Interviewer: This site on the target, an S4 domain protein from Rhodobacterales, mixes greasy strand side chains with arginines and a loop-like tail. How does a 94-residue minibinder cover nonpolar surface while accommodating the charges beside it?

Target: MSEPRLTLRLDKWLWHARFCKSRAIAHALVVEGRIRVNGQPTDKPARAVGYADVLTFMQGGRVRVVRVLDIGTRRGPAEEARLLYEDLTADTAPSAVVPEM

Starting binder: DNVVGAMAKQLELPGNRFVLITVFKMQSKKDPSKIRYVATVFLFKRKDGKVEELEPVKVSEGNPDLSKLKKLSKEQKEAIKKIFKIFVEKLKAQ

The predicted pose of the binder on its target:
Amino acid sequence: MSEPRLTLRLDKWLWHARFCKSRAIAHALVVEGRIRVNGQPTDKPARAVGYADVLTFMQGGRVRVVRVLDIGTRRGPAEEARLLYEDLTADTAPSAVVPEM
Amino acid sequence: DNVVGAMAKQLELPGNRFVLITVFKMQSKKDPSKIRYVATVFLFKRKDGKVEELEPVKVSEGNPDLSKLKKLSKEQKEAIKKIFKIFVEKLKAQ
Repeated sequence: MSEPRLTLRLDKWLWHARFCKSRAIAHALVVEGRIRVNGQPTDKPARAVGYADVLTFMQGGRVRVVRVLDIGTRRGPAEEARLLYEDLTADTAPSAVVPEM
Repeated sequence: DNVVGAMAKQLELPGNRFVLITVFKMQSKKDPSKIRYVATVFLFKRKDGKVEELEPVKVSEGNPDLSKLKKLSKEQKEAIKKIFKIFVEKLKAQ
């Protein structure tokens, strides 16, 4: 049970998951201190995130809580991106129609 | 500790505000049989198409101490405590 967990930079993961249209937007969002990992604020775009981490962030006048399911290998199409996370706030808003930041 | 489960809920409030409650199921790295439940309760306000985080509260096991959320009514605080209890029971059933 000591195998290293696969991780990705927080800013890149946000881009893979299509929460941000570009790496630059994702980077800025994190530096502005608008994201929490497992409840703890971070302003480090290189913060490692991986399976089971819970991210809280602001998007389009809403706040999202998502659980990381996979880090992915690329920023793929929307159908692939939705497989990278579980939306824990889905019972208050549809998770399938979420505009990018 | 490791996060092994979580549930969240957004509660709308008057005045373009809302509360976000997230409950984390935490498992001790040293003793995997030790589980604790931690909640974060944030109060946000919407203004000019943006959200402003007002006061996060971190709580340990048991009902959250919401005294630091002075902008919430007694009834709003009780609703948050009920959600905490429900989420803990659901996370225990996993």

Designer: The structures here are models, and every effect on binding is computed from them rather than measured. Each variant is compared with the parent sequence, the best design so far.

Interviewer: Take binder Thr40→Asn with Glu75→Ile. Thr40 grazes target Gly39, and Glu75 has no steady contact.

Designer: The pair is a predicted gain and becomes the parent sequence. Asn40 hydrogen-bonds to the Gly39 backbone, Ile75 rests on target Met101, and binder Glu12 and Pro14 engage the tail at Val97 and Val98. Holding the tail may help, but neither change earns separate credit.

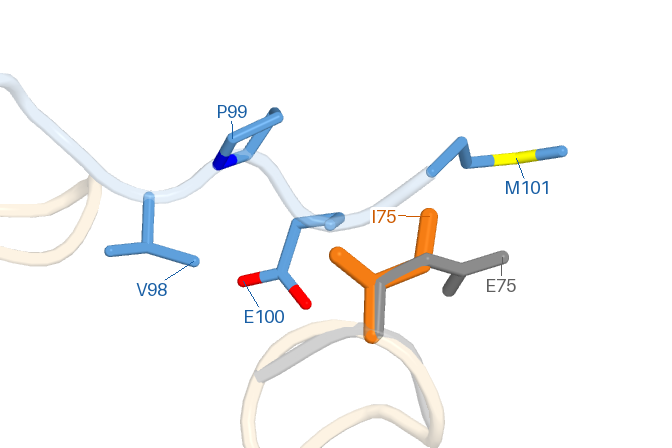
Glu75→Ile near target Val98 to Met101, with the old binder overlaid on the new pose, the old side chain gray, the new orange and target residues blue. Each close-up shows one of several predicted models, with close polar atoms joined by dashes; the text follows the consensus of the predictions, so the two can differ.

Interviewer: What about Phe44→Asp with Val51→Arg? Both old residues touch target Met58, with Phe44 also on Val63 and Val51 on Gly61.

Designer: That scores far below the parent sequence. Asp44 only brushes Met58, Arg51 finds no steady partner, the pose shifts, and Glu12 and Pro14 release the tail. Charges probably suit this greasy patch poorly.

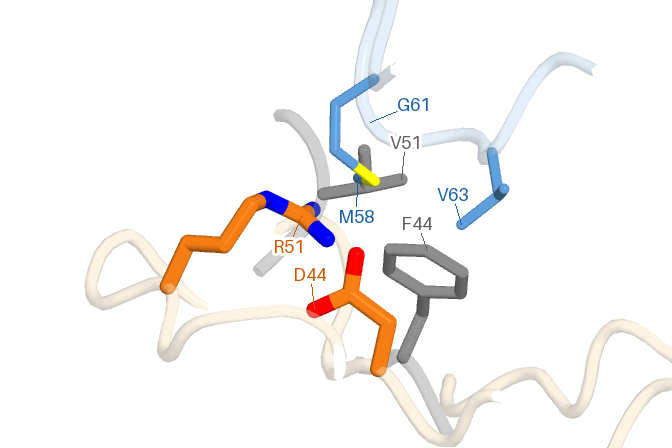
Phe44→Asp and Val51→Arg near target Met58, Gly61 and Val63, with the old binder overlaid.

Interviewer: Binder Ala8 sits against target Val65 and Leu88. How does Ala8→Val fare?

Designer: It is predicted to diminish binding. Valine keeps both contacts, but Asn40 loses its hydrogen bond. Perhaps the branched side chain nudges the binder out of place.

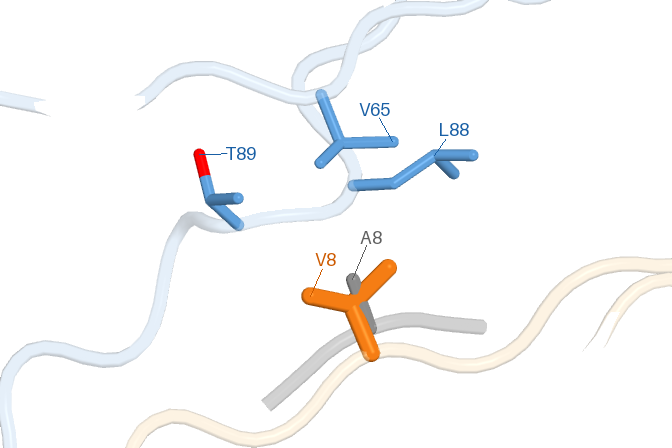
Ala8→Val beside target Val65, Leu88 and Thr89.

Interviewer: And Ala8→Lys at that spot, with Ile75→Lys replacing the residue on target Met101?

Designer: A large predicted loss, with no reliable placement of the binder. Both changes put charge at nonpolar contacts, and either could be responsible.

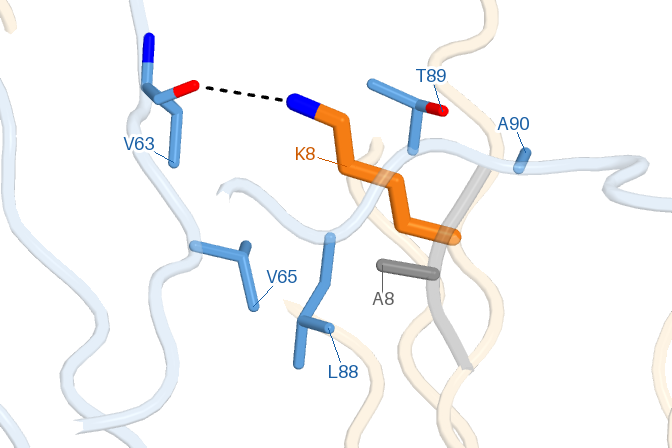
Ala8→Lys near target Val63, Val65 and Leu88.

Interviewer: Leu20, on the binder's second strand, leans on target Val65. What does Leu20→Asn do?

Designer: It is predicted to be damaging. Asparagine merely skims target Val63, Val65 and Thr89, and the tail contacts of Glu12 and Pro14 disappear. A polar amide is likely a poor cover for valines.

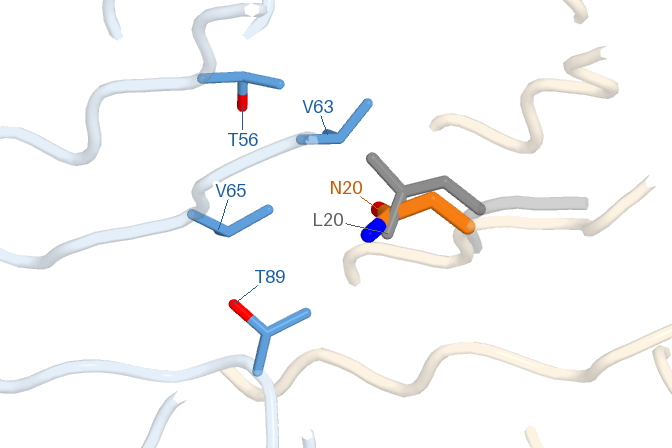
Leu20→Asn near target Val63, Val65 and Thr89.

Interviewer: Consider Val3→His with Phe44→Met. Val3 touches target Asn38, while Phe44 covers Met58 and Val63.

Designer: The variant scores level with the parent sequence, which stays. His3 keeps Asn38 and hydrogen-bonds to the backbone of target Ala52. Met44 keeps both partners, suggesting that a flexible nonpolar chain can replace the ring.

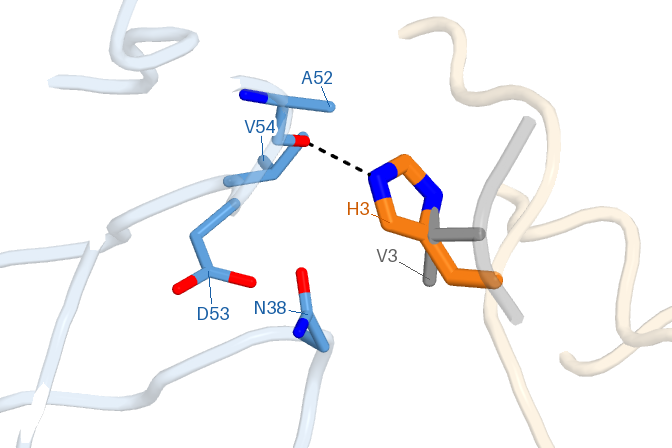
Val3→His beside target Asn38, Ala52 and Val54.

Interviewer: Lys58, on the binder's fourth strand, has no lasting target contact. What of Lys58→Met?

Designer: It is predicted to boost binding and is carried forward. The methionine has no steady contact either. Elsewhere, the Val51 backbone gains a hydrogen bond to target Arg34 while Asn40 loses its own, so the contacts offer no clear explanation.

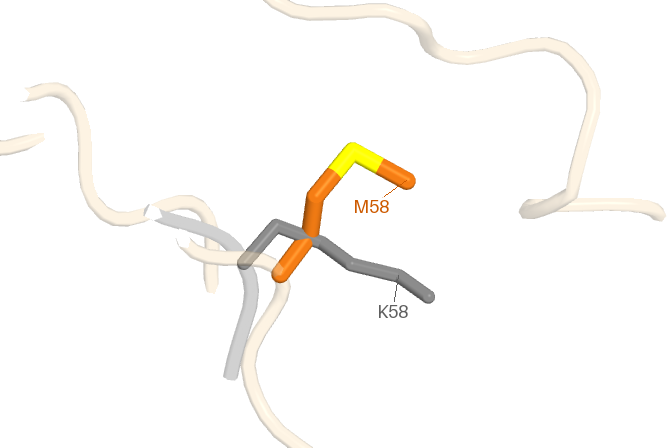
Lys58→Met, with no target residue close enough to draw.

Interviewer: Binder Gly5 lies just within reach of target Arg67. How about Gly5→Tyr?

Designer: It is predicted to be tolerated, and is not kept. Tyrosine lies against target Arg67 and Glu86 and hydrogen-bonds to the latter. There seems to be room here, but extra contact brings no evident benefit.

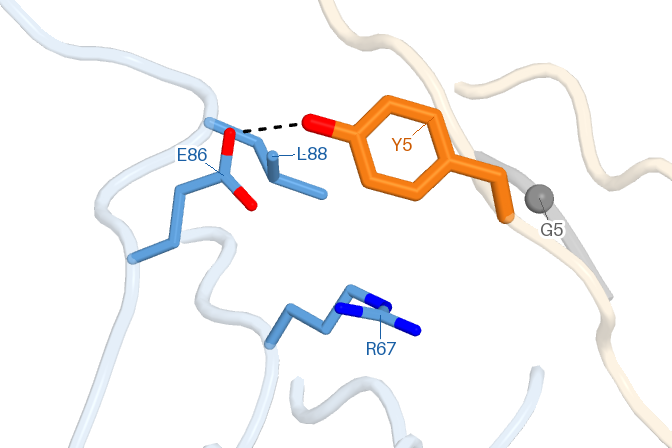
Gly5→Tyr beside target Arg67, Glu86 and Leu88.

Interviewer: Now Gln10→Asp with Phe44→Tyr. Gln10 grazes target Val63 and Thr92, and Phe44 still covers Met58 and Val63.

Designer: There is no clear predicted gain or loss, so the parent sequence stands. Asp10 forms a salt bridge with target Arg62. Tyr44 contacts Arg62 and Val63, hydrogen-bonding to the former and to the latter's backbone. The new bonds may only repay the cost of displacing water.

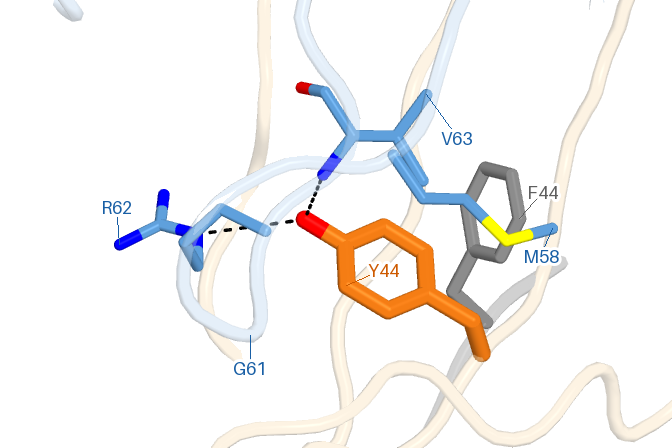
Phe44→Tyr near target Met58, Arg62 and Val63.

Interviewer: What happens with Phe42→Leu and Pro56→Ser? Phe42 rests on target Arg36, and Pro56 has no steady partner.

Designer: This variant scores above the parent sequence and replaces it. Leu42 stays on Arg36, Ser56 hydrogen-bonds to it, and binder Glu53 regains its starting salt bridge there. Binder Leu13 and Met58 also reach target Val98 and Gly39, respectively. Together the changes plausibly serve both the arginine's nonpolar stem and its charged tip.

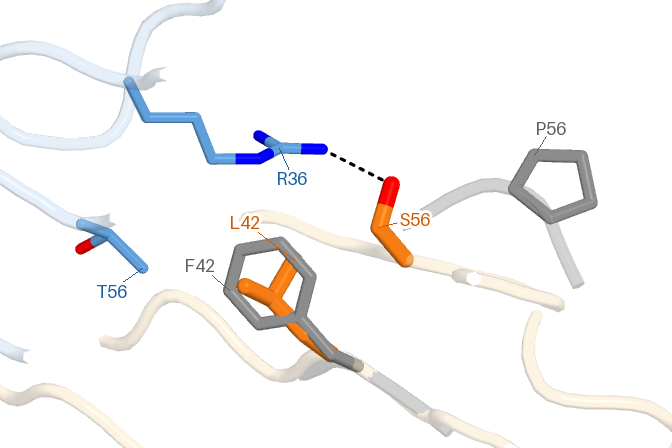
Phe42→Leu and Pro56→Ser near target Arg36 and Thr56.

Interviewer: Suppose that leucine on target Arg36 is shortened, with Leu42→Ala.

Designer: The result is a predicted loss. Alanine makes no steady contact, and Glu12, Leu13 and Pro14 lose contacts with the tail. The position apparently needs enough length to reach the arginine.

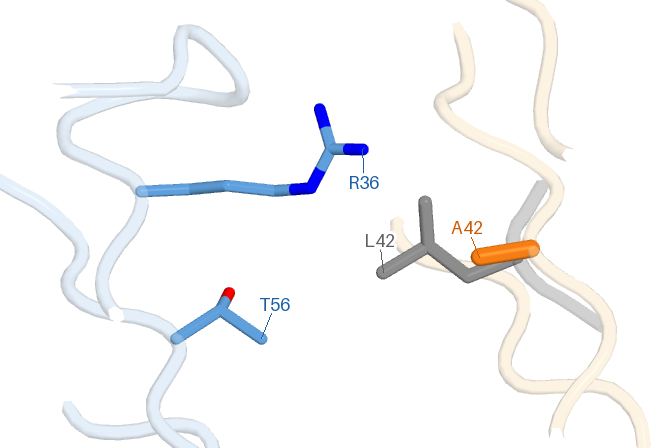
Leu42→Ala near target Arg36 and Thr56.

Interviewer: Take Ala6→Leu with Pro14→Ser. Ala6 lightly touches target Val54 and Leu88, and Pro14 sits on Val97 and Glu100.

Designer: Together they are predicted to diminish binding sharply. Leu6 presses on Val54 and Leu88, and Ser14 hydrogen-bonds to Glu100, but Ala8 leaves target Val65, and Glu12 and Leu13 let go of Val98. Crowding at position 6 or a looser binder loop could be the cause.

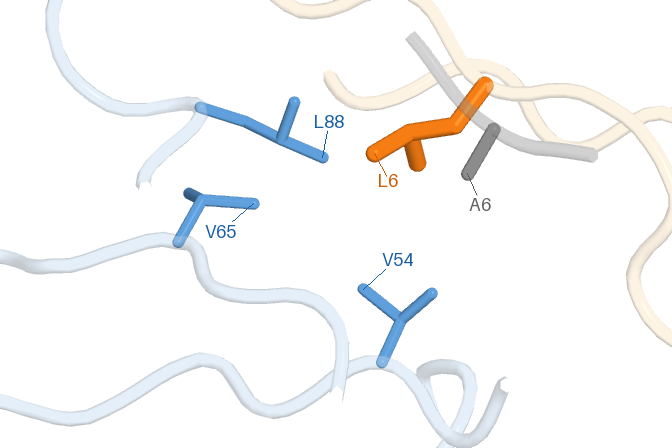
Ala6→Leu beside target Val54, Val65 and Leu88.

Interviewer: And Val3→Leu with Leu42→Lys, where the old residues touch target Asn38 and Arg36, respectively?

Designer: The pair is predicted to be severely damaging, and the model finds no dependable arrangement. Lysine beside arginine suggests repulsion, though Leu3 may contribute.

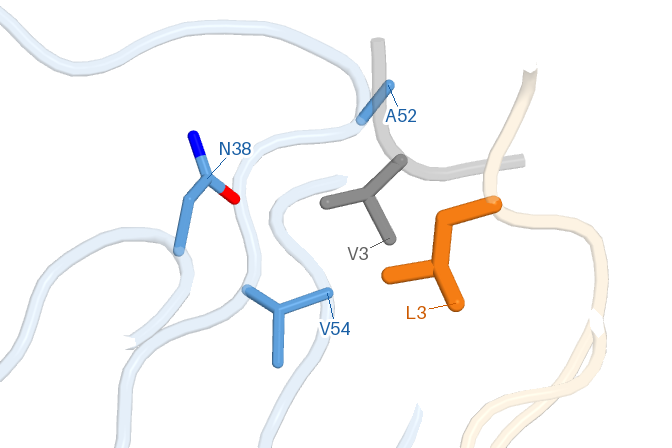
Val3→Leu near target Asn38, Ala52 and Val54.

Interviewer: What about Val3→Ile with Ile75→Lys, replacing the residues on target Asn38 and Met101?

Designer: That scores about even and is not adopted. Ile3 keeps Asn38 and adds target Val54, while Lys75 has no steady contact and several tail contacts lapse. The effects could cancel. Still, Lys75 can be accommodated, which points toward Lys8 in the earlier double-lysine variant.

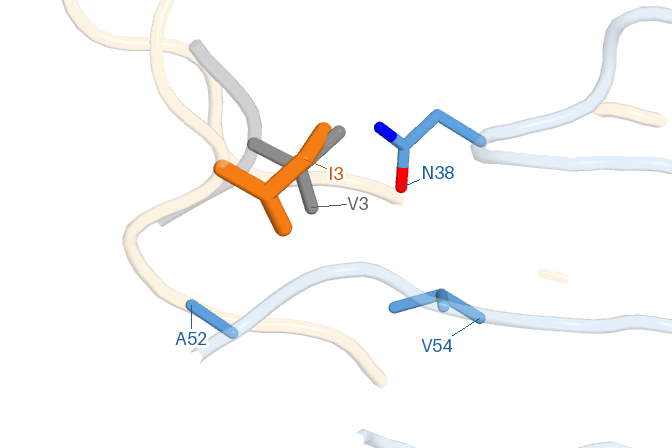
Val3→Ile beside target Asn38, Ala52 and Val54.

Interviewer: Phe44 sits in the binder's third strand, over target Met58 and Val63. How does Phe44→Pro do?

Designer: It scores below the parent sequence. Proline makes no steady contact, and binder Val51 loses both those target residues too, although Phe18 picks up Met58. Proline probably covers too little, and its lack of a backbone NH may disturb the strand.

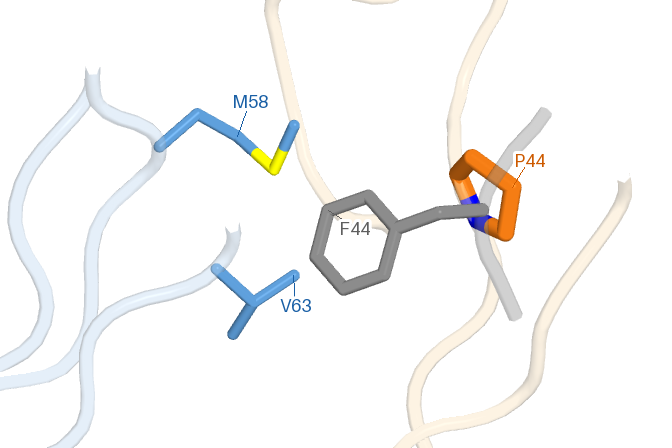
Phe44→Pro near target Met58 and Val63.

Interviewer: And Ala6→Phe, where alanine just brushes target Val54 and Leu88?

Designer: A predicted loss. The ring contacts target Val54, Val65 and Leu88, but binder Ala8 and Leu20 both lose Val65, and Gln76 loses its hydrogen bond to target Val98. As with leucine here, bulk seems to displace existing contacts.

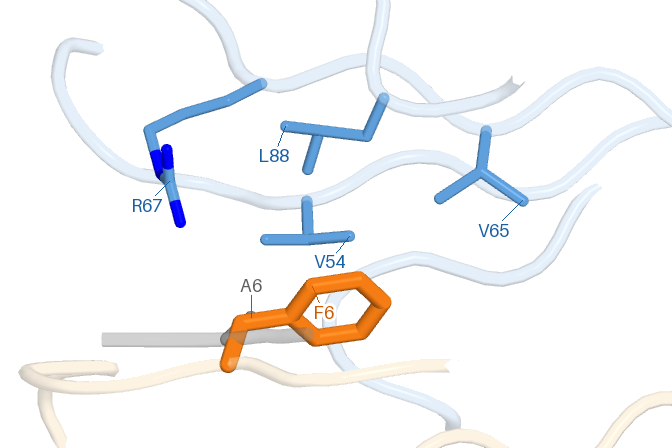
Ala6→Phe among target Val54, Val65, Arg67 and Leu88.

Interviewer: Which design comes out best overall?

Designer: The one carrying Thr40→Asn, Glu75→Ile, Lys58→Met, Phe42→Leu and Pro56→Ser. It scores far above the start, with a confidently modeled interface.

Final binder: DNVVGAMAKQLELPGNRFVLITVFKMQSKKDPSKIRYVANVLLFKRKDGKVEELESVMVSEGNPDLSKLKKLSKIQKEAIKKIFKIFVEKLKAQ

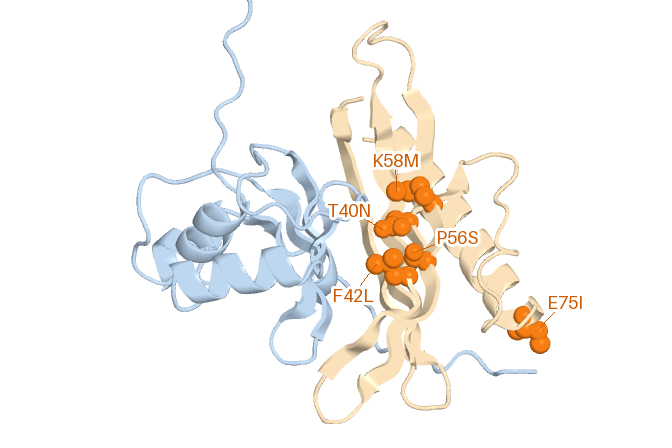
The whole final complex, with the target pale blue, the binder pale orange and side chains that differ from the start as orange spheres.

Interviewer: So what does this target want from a binder?

Designer: The predictions favor nonpolar cover for the target's strands: binder Leu20 on Val63 and Val65, Phe18 on Val63, Phe24 on Val54, and Val51 with a sizable residue at 44 over target Met58. Phenylalanine, methionine and tyrosine all appear workable at 44. Binder positions 6 and 8 do best as alanine, while 3 and 5 seem more permissive.

Target Arg36 is best served by binder Leu42 alongside polar partners, Glu53 and Ser56. The target's tail, Val97 to Met101, is held by binder residues 12 to 14, Ser73, Ile75 and Gln76, with Arg17 pairing with target Glu100.

The predictions argue against bulk at binder 6 and 8, a polar residue at 20, proline at 44 and alanine at 42. Less certainly, since those changes come in pairs, they disfavor charge at 8, 44 or 51 and lysine facing target Arg36.